# Antibody replacements at the surface of a DnaA C-terminal domain protein

The surface this antibody covers is mostly helical, with short loops alongside, and mixes nonpolar side chains with charged and polar ones. It belongs to the chromosomal replication initiator DnaA C-terminal domain-containing protein of Desulfosarcina ovata.

Target sequence: MSTNTRELYTFERMIEQVSEHFGISIANILFPGKHPQRVKARSVAAYLAVKRLGMDGTTVGRRMGVGQSTISRAVTREEKIMRELDISFP

Starting antibody Fv: VH: EVQLVQSGAEVKKPGASVKVSCKASGYTFTRDYMHWVRQAPGQGLEWIGGIFLKSGNAKYRRKFQGRVTMTADTSTSTVYMELSSLRSEDTAVYYCTRNPGSDIGRGLAYWGQGTLVTVSS VL: DVQVTQSPSSLSASVGDRVTITCRSSQSNKLLRLFISFSWYLHKPGKAPQLLIYGNSNRASGVPDRFSGSGSGTDFTLTISSLQPEDFATYYCLQDFLQRFTFGQGTKVEIK

In silico complex, binder last:
Amino acid sequence: MSTNTRELYTFERMIEQVSEHFGISIANILFPGKHPQRVKARSVAAYLAVKRLGMDGTTVGRRMGVGQSTISRAVTREEKIMRELDISFP
Amino acid sequence: EVQLVQSGAEVKKPGASVKVSCKASGYTFTRDYMHWVRQAPGQGLEWIGGIFLKSGNAKYRRKFQGRVTMTADTSTSTVYMELSSLRSEDTAVYYCTRNPGSDIGRGLAYWGQGTLVTVSS
Amino acid sequence: DVQVTQSPSSLSASVGDRVTITCRSSQSNKLLRLFISFSWYLHKPGKAPQLLIYGNSNRASGVPDRFSGSGSGTDFTLTISSLQPEDFATYYCLQDFLQRFTFGQGTKVEIK
Repeated sequence: MSTNTRELYTFERMIEQVSEHFGISIANILFPGKHPQRVKARSVAAYLAVKRLGMDGTTVGRRMGVGQSTISRAVTREEKIMRELDISFP
Repeated sequence: EVQLVQSGAEVKKPGASVKVSCKASGYTFTRDYMHWVRQAPGQGLEWIGGIFLKSGNAKYRRKFQGRVTMTADTSTSTVYMELSSLRSEDTAVYYCTRNPGSDIGRGLAYWGQGTLVTVSS
Repeated sequence: DVQVTQSPSSLSASVGDRVTITCRSSQSNKLLRLFISFSWYLHKPGKAPQLLIYGNSNRASGVPDRFSGSGSGTDFTLTISSLQPEDFATYYCLQDFLQRFTFGQGTKVEIK
């Protein structure tokens, strides 16, 4: 699962990169909110955690305060967008 | 009180470079950008670019790519914008500006006083 | 590059009038539009721009209720419900795409 030190460091680095690209605080990515850019940033972070870092949805859900099904839906939703998005993420 | 204080007016000749500074005070640095915006006489506002203070990574408007460099000195809370190969159309008031790091983190709420750069032969 | 078209370029109005200013993004990619948001600024000669609206519809601190923002996708609107004497100024929209910014060309609101 996602418990080793190297995986945790990589997740934190990914969140910092998402924070930089969106211009919002790390807290606005880790915790829920209703602002459209915050919602989008959290969805992108969930996608990157699962698809780039190889984390399972349950672990990502715990880190972000949502259930696994929410993470799974975010990953599915962002797949097409992330292929079209011309921005370098970790 | 949050303040952005910019360096003074500059007069330059075509082909020279100018380096404008922006010193931030009255707040703790946050994970956000310092942006630069200019307004030439009789023209609208134009975004030049922005630098992420924590990483030092910058994003530039394509028109300025290759002529502009933004840097940050976190020890002095100062950001610099250098524009090279100056031309008369670069004559403008240059502003630094940022969001103060609110939870939503979206608007350019703080602006420097502006720096007039005049490029004339 | 993405362009932002702001209209009108200028308008004449009286105190008490309702004023509407629009901005349109040229972003044609429907998925990339989801990353766009707009902010609105008031600008008077000799002063720095003042933030009015961010995130399409959120009023900045201290901005009166008469200012409102709306829109989504590519079309965004600033409305001043009842123009006041201090509102005669030039207004700019700003498109934010992942901290890359594009200003509209501005709308000068003049007294009739």

All structures and outcomes here are computed predictions, not measurements. Binder residues are marked VH or VL, and all others belong to the target. Numbering runs sequentially along each chain. Each mutant is made from, and compared with, the baseline, meaning the best design so far.

## VH G101M and VL S37T

Should VH G101M with VL S37T be avoided?

No, the pair boosts predicted binding. VH G101, in CDR-H3, has no stable contact, whereas methionine lies across target S19, G23, I24 and S25. VL T37 rests against target Q37, which the serine only grazes, and the VL L34 backbone gains a hydrogen bond to Q37. Both replacements plausibly bury more surface, so neither takes the credit alone. Both enter the baseline.

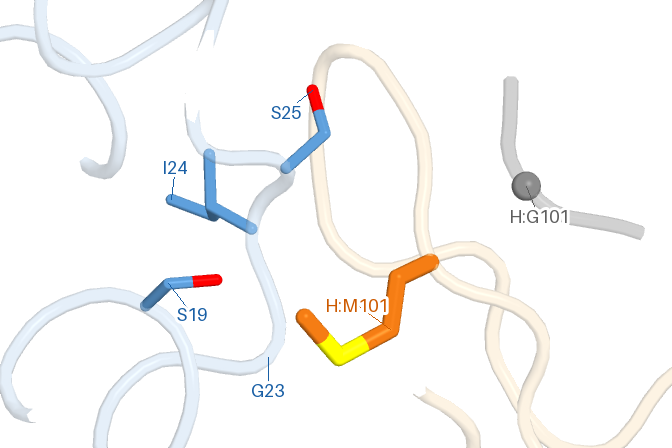
VH G101M, with the old residue in gray, the new side chain in orange and target S19, G23, I24 and S25 in blue. Throughout, dashed lines are the polar contacts of just the one model drawn; some don't hold up in repeat predictions, and the text doesn't count them.

## VH F52N and VL L98Q

Judge the mutant with VH F52N and VL L98Q: does binding drop?

Yes, predicted binding drops sharply. In the baseline, VH F52 in CDR-H2 leans on target E20, and VL L98 in CDR-L3 meets target F22 and I87. The mutant cannot be placed reliably. Trading nonpolar side chains for amides probably undermines this packing, and the baseline stays.

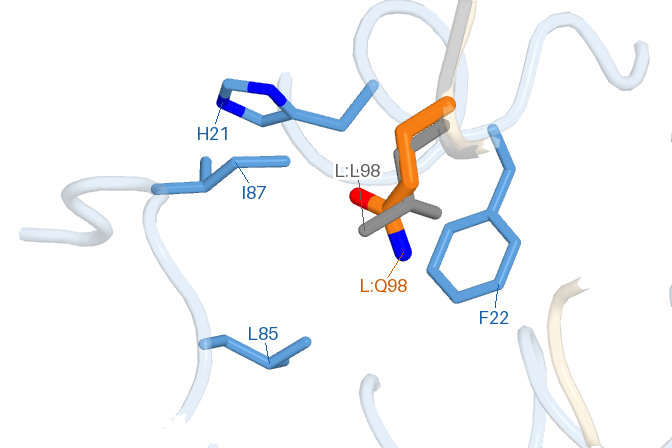
VL L98Q, overlaid on the earlier pose, beside target H21, F22, L85 and I87.

## VH Y33N, VL L34W and VL L98I

Does the mutant with VH Y33N, VL L34W and VL L98I bind more tightly than the baseline?

Yes, it is predicted to bind more tightly. VH N33, in CDR-H1, keeps the tyrosine's hydrogen bond to the target E20 backbone without its packing. VL W34, in CDR-L1, still lies against target K40 but loses the backbone bond to Q37. VL I98 meets target H21, F22 and F89, where leucine meets F22 and I87.

Elsewhere, the backbones of VH S55 and VH G105 gain hydrogen bonds to target E20 and Q37, respectively. VH N57 loses its bond to E20, VH R31 leaves I26, and VL Q99 moves from G23 to H21. No single replacement can be credited, and all three carry forward.

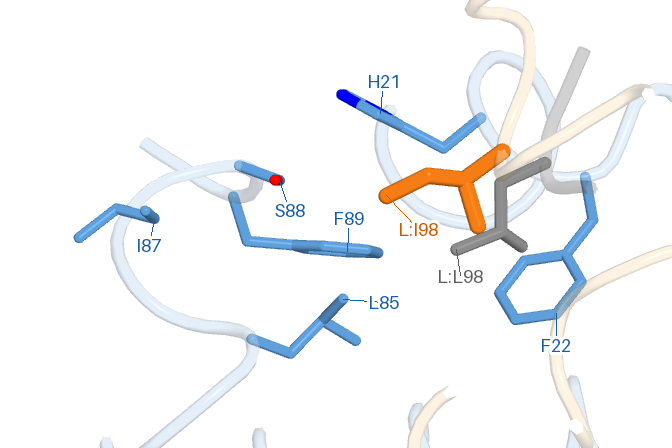
VL L98I among target H21, F22, L85, I87 and F89.

## VH S102Q

True or false: would VH S102Q boost affinity?

False; predicted affinity stays about level. Either residue at this CDR-H3 position hydrogen-bonds to target S25 from backbone to backbone, which may be why the side chain matters little. New contacts from VH K54 to target E16 and from VL Q99 to G23 bring no evident gain. The baseline keeps serine.

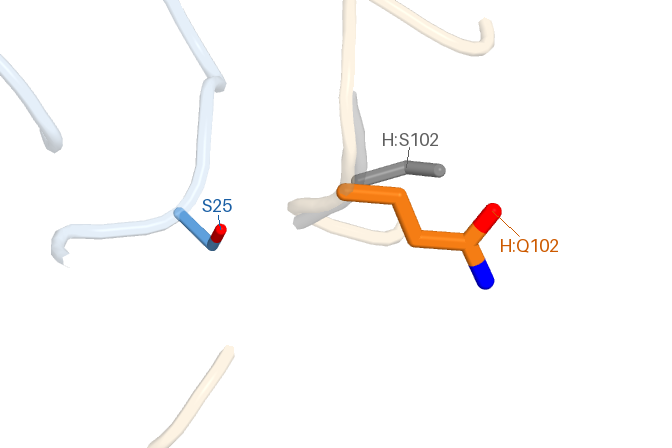
VH S102Q next to target S25.

## VL I98L

Is VL I98L likely to harm binding?

No, it is expected to help. The restored leucine keeps target H21 and F22 and reaches L85 in place of F89, while VH K54 picks up target E16. The two side chains are equal in size and similarly nonpolar, so shape is the likely difference: leucine branches farther from the backbone and may fit this patch better. Leucine returns to the baseline.

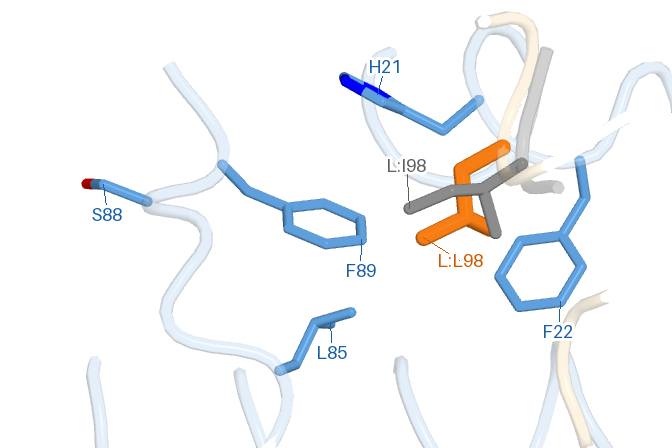
VL I98L among target H21, F22, L85, S88 and F89.

## VH G105A, VL N29S and VL L31I

Should the combination of VH G105A, VL N29S and VL L31I be avoided?

Yes, predicted binding drops. Each position keeps its partners: VH A105 bonds through its backbone to target Q37, VL S29 hydrogen-bonds to E84, and VL I31 sits against K80 and I81. VL T37 and VL Q99 even add contacts with Q37 and G23. The contacts do not explain the loss, and the baseline is unchanged.

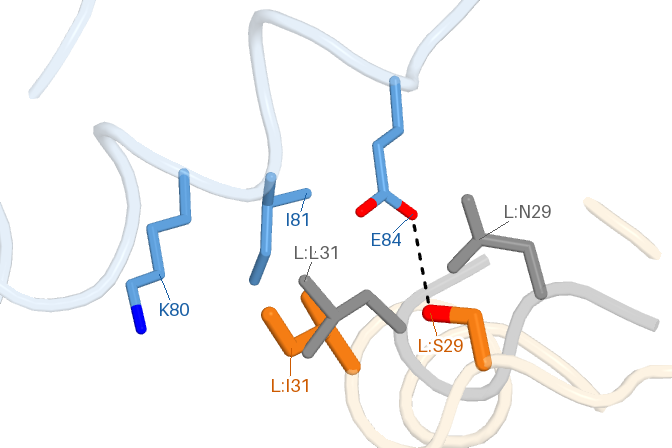
VL L31I and VL N29S beside target K80, I81 and E84.

## VH N33D, VL L32P and VL F97V

Judge the mutant with VH N33D, VL L32P and VL F97V: does binding drop?

Yes, modelled binding falls steeply. In the baseline, VH N33 bonds to the target E20 backbone, VL L32 touches E84 and L85, and VL F97 also meets L85. No dependable arrangement emerges for the mutant. Aspartate could be repelled by E20, proline could distort CDR-L1, and valine could fall short of L85, but these effects cannot be separated. None of the three is kept.

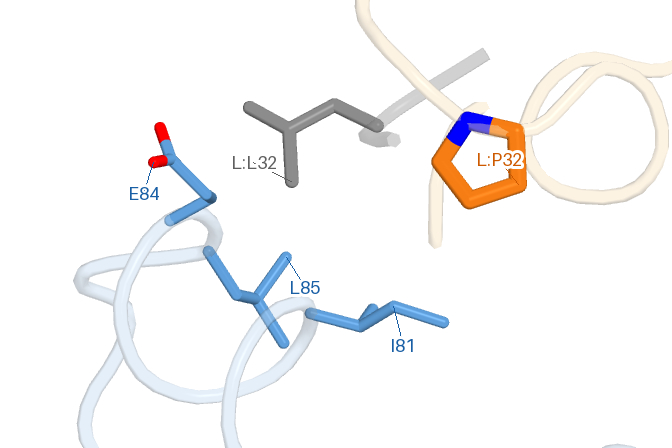
VL L32P, overlaid on the earlier pose, near target I81, E84 and L85.

## VH M101S

Does the VH M101S mutant bind more tightly than the baseline?

No; predicted binding is far weaker. Methionine spans target S19, E20, G23, I24 and S25, where a helix runs into a loop, and with serine the binder's placement becomes uncertain. This lone replacement suggests that the long, flexible, nonpolar side chain supplies packing that a short polar one cannot. Methionine stays.

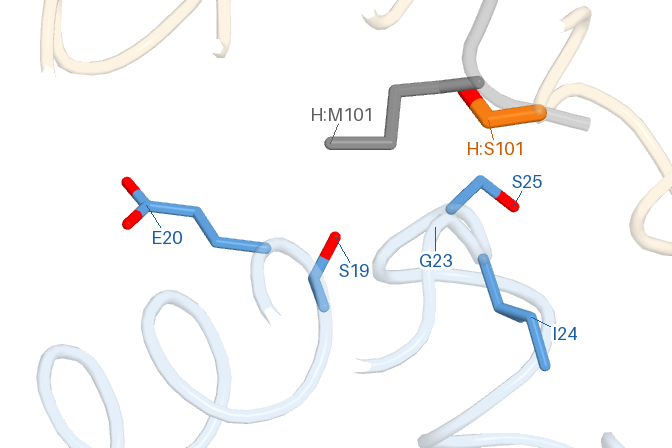
VH M101S beside target S19, E20, G23, I24 and S25.

## VL L31N, VL F97Y and VL L98I

True or false: would VL L31N, VL F97Y and VL L98I together boost affinity?

False; computed affinity goes down a long way. VL N31 retains target I81 but loses the leucine's contact with K80. VL Y97 meets L85 just as phenylalanine does. VL I98 gives up H21, F22 and L85 for I87. Isoleucine already trails leucine there in a direct comparison, so it probably contributes, though its share is unknown. The baseline stands.

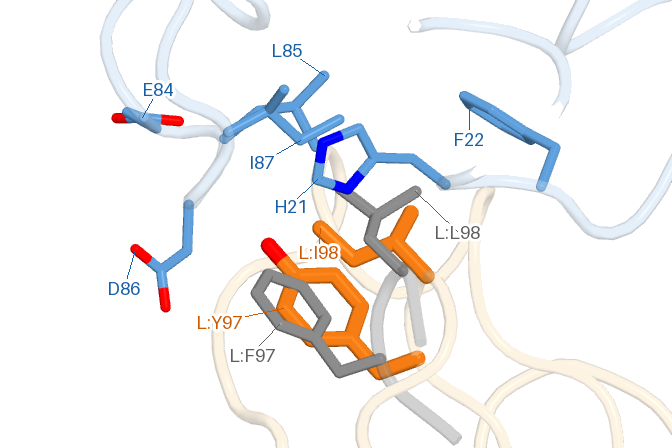
VL L98I and VL F97Y with target H21, F22, E84, L85, D86 and I87.

## VL W34A

Is VL W34A likely to harm binding?

No, it is predicted to be beneficial. Tryptophan lies against target K40, whereas alanine hardly reaches it, and VL T37 regains its contact with Q37. The large ring is apparently dispensable, and removing it may let CDR-L1 settle more comfortably. Alanine joins the baseline.

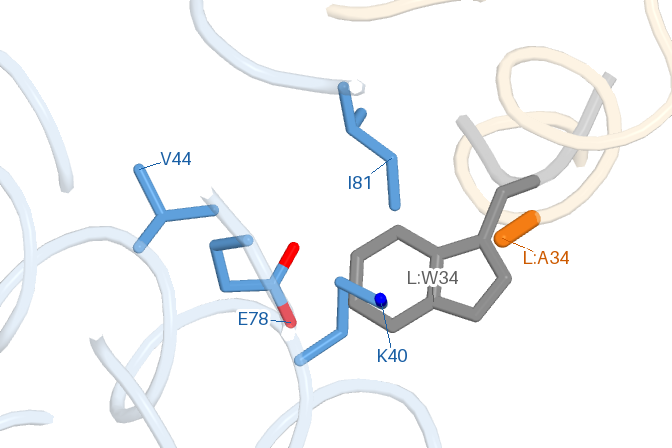
VL W34A near target K40, V44, E78 and I81.

## VH D103Q

Should VH D103Q be avoided?

Yes, predicted binding drops greatly. The CDR-H3 aspartate only skims target I24, N28 and R38. Glutamine presses against N28 and H35, but the binder shifts: VH F52 loses H21, VH M101 loses S25, and VL Q99 loses its backbone bond to H21. The longer side chain may displace the loop, or the negative charge near R38 may be missed. Aspartate is retained.

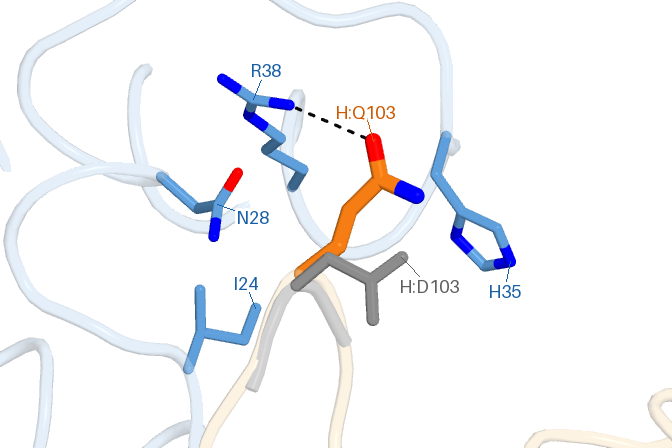
VH D103Q among target I24, N28, H35 and R38.

## VH N33G, VH F52V and VL L32Y

Judge the mutant with VH N33G, VH F52V and VL L32Y: does binding drop?

Yes, it is predicted to drop heavily. In the baseline, VH N33 bonds to the target E20 backbone, VH F52 covers E20 and H21, and VL L32 meets I81 and L85. The mutant has no trustworthy bound structure. The smaller VH residues may withdraw support around E20, while tyrosine may crowd the helix bearing I81. All three are set aside.

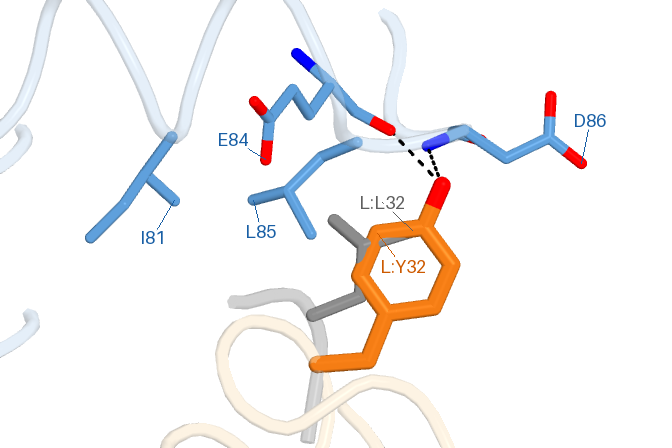
VL L32Y beside target I81, E84, L85 and D86.

## VL F35Y

Does the VL F35Y mutant bind more tightly than the baseline?

No, predicted binding is essentially unchanged. This CDR-L1 ring keeps target F22, K40, I81 and L85, loses V44 and gains a hydrogen bond to E78. VH K59 trades its bond to H21 for a salt bridge and hydrogen bond with D86, and the VH K54 backbone bonds to E20. Meanwhile VL L32 loses L85 and VL L98 loses H21. Gains and losses seem to cancel, and phenylalanine stays.

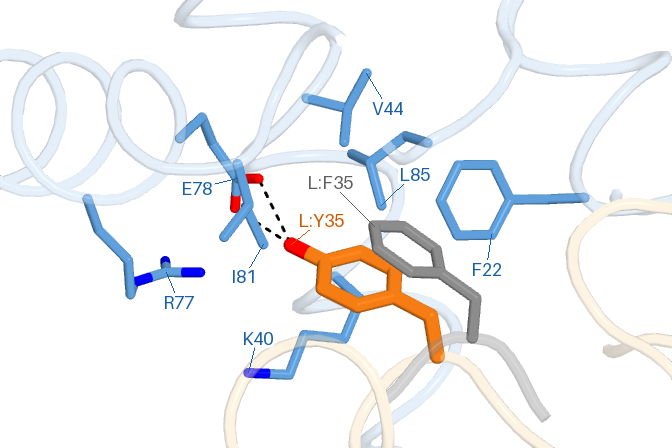
VL F35Y among target F22, K40, V44, E78, I81 and L85.

## VH F52M and VL L98Y

Are VH F52M and VL L98Y together likely to harm binding?

Yes, they are expected to be very harmful. Baseline VH F52 covers target E20 and H21, and VL L98 nestles among H21, F22, L85 and F89. The mutant's position is unresolved. Tyrosine may be too bulky for the leucine's site, and methionine lacks the flat face of phenylalanine; either could be responsible. Neither is adopted.

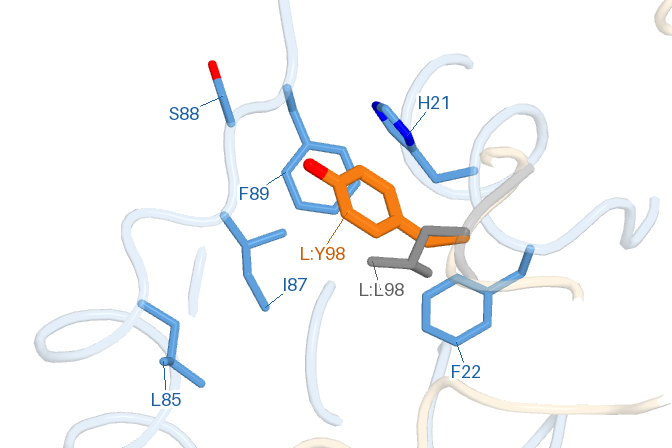
VL L98Y beside target H21, F22, L85, I87 and F89.

## VL L98N

Should VL L98N be avoided?

Yes, predicted binding falls sharply. Leucine contacts target H21, F22, L85 and F89, while the asparagine mutant finds no reliable fit. Asparagine is roughly similar in shape, so its polarity is the likely problem on this largely hydrophobic patch. Leucine remains.

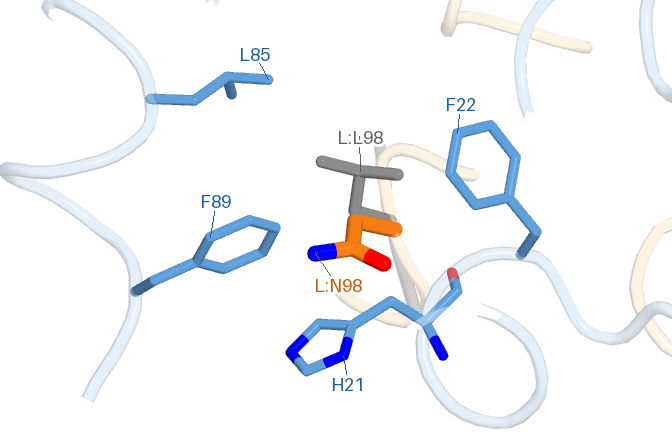
VL L98N, overlaid on the earlier pose, among target H21, F22, L85 and F89.

## The resulting design and what the target favors

The best design in the series is the baseline reached with VL W34A, and its predicted binding is far better than that of the start. Relative to the start, it carries VH Y33N, VH G101M, VL L34A and VL S37T.

Final sequence: VH: EVQLVQSGAEVKKPGASVKVSCKASGYTFTRDNMHWVRQAPGQGLEWIGGIFLKSGNAKYRRKFQGRVTMTADTSTSTVYMELSSLRSEDTAVYYCTRNPMSDIGRGLAYWGQGTLVTVSS VL: DVQVTQSPSSLSASVGDRVTITCRSSQSNKLLRAFITFSWYLHKPGKAPQLLIYGNSNRASGVPDRFSGSGSGTDFTLTISSLQPEDFATYYCLQDFLQRFTFGQGTKVEIK

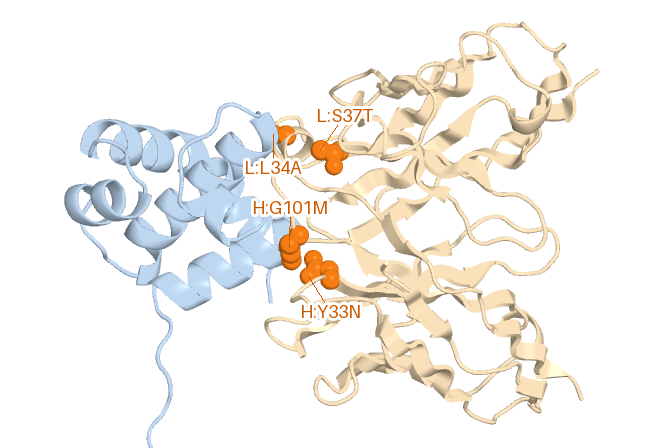
The whole final complex, with the target in pale blue, the binder in pale orange and side chains that differ from the start as orange spheres.

The predictions favor well-fitted nonpolar side chains, most clearly VH M101 across target S19, E20 and G23 to S25, and VL L98 against H21, F22, L85 and F89. VL F35, where tyrosine does about as well, joins VL L31 and VL L32 in covering the helix around target I81. VH F52 covers E20 and H21; every mutant that replaces it fares far worse, although each also carries other replacements.

Hydrogen bonds surround this packing: VH N33 and VH S55 to target E20, VH K59 to H21, and VL N29 to E84. The backbones of VH S102, VH G105 and VL Q99 add bonds to S25, Q37 and H21, respectively.

The predictions disfavor glycine or serine at VH 101 and polar residues at VL 98, where even isoleucine trails leucine. They also prefer alanine to tryptophan at VL 34 and aspartate to glutamine at VH 103, so a larger side chain that touches more of this target does not necessarily make a better design.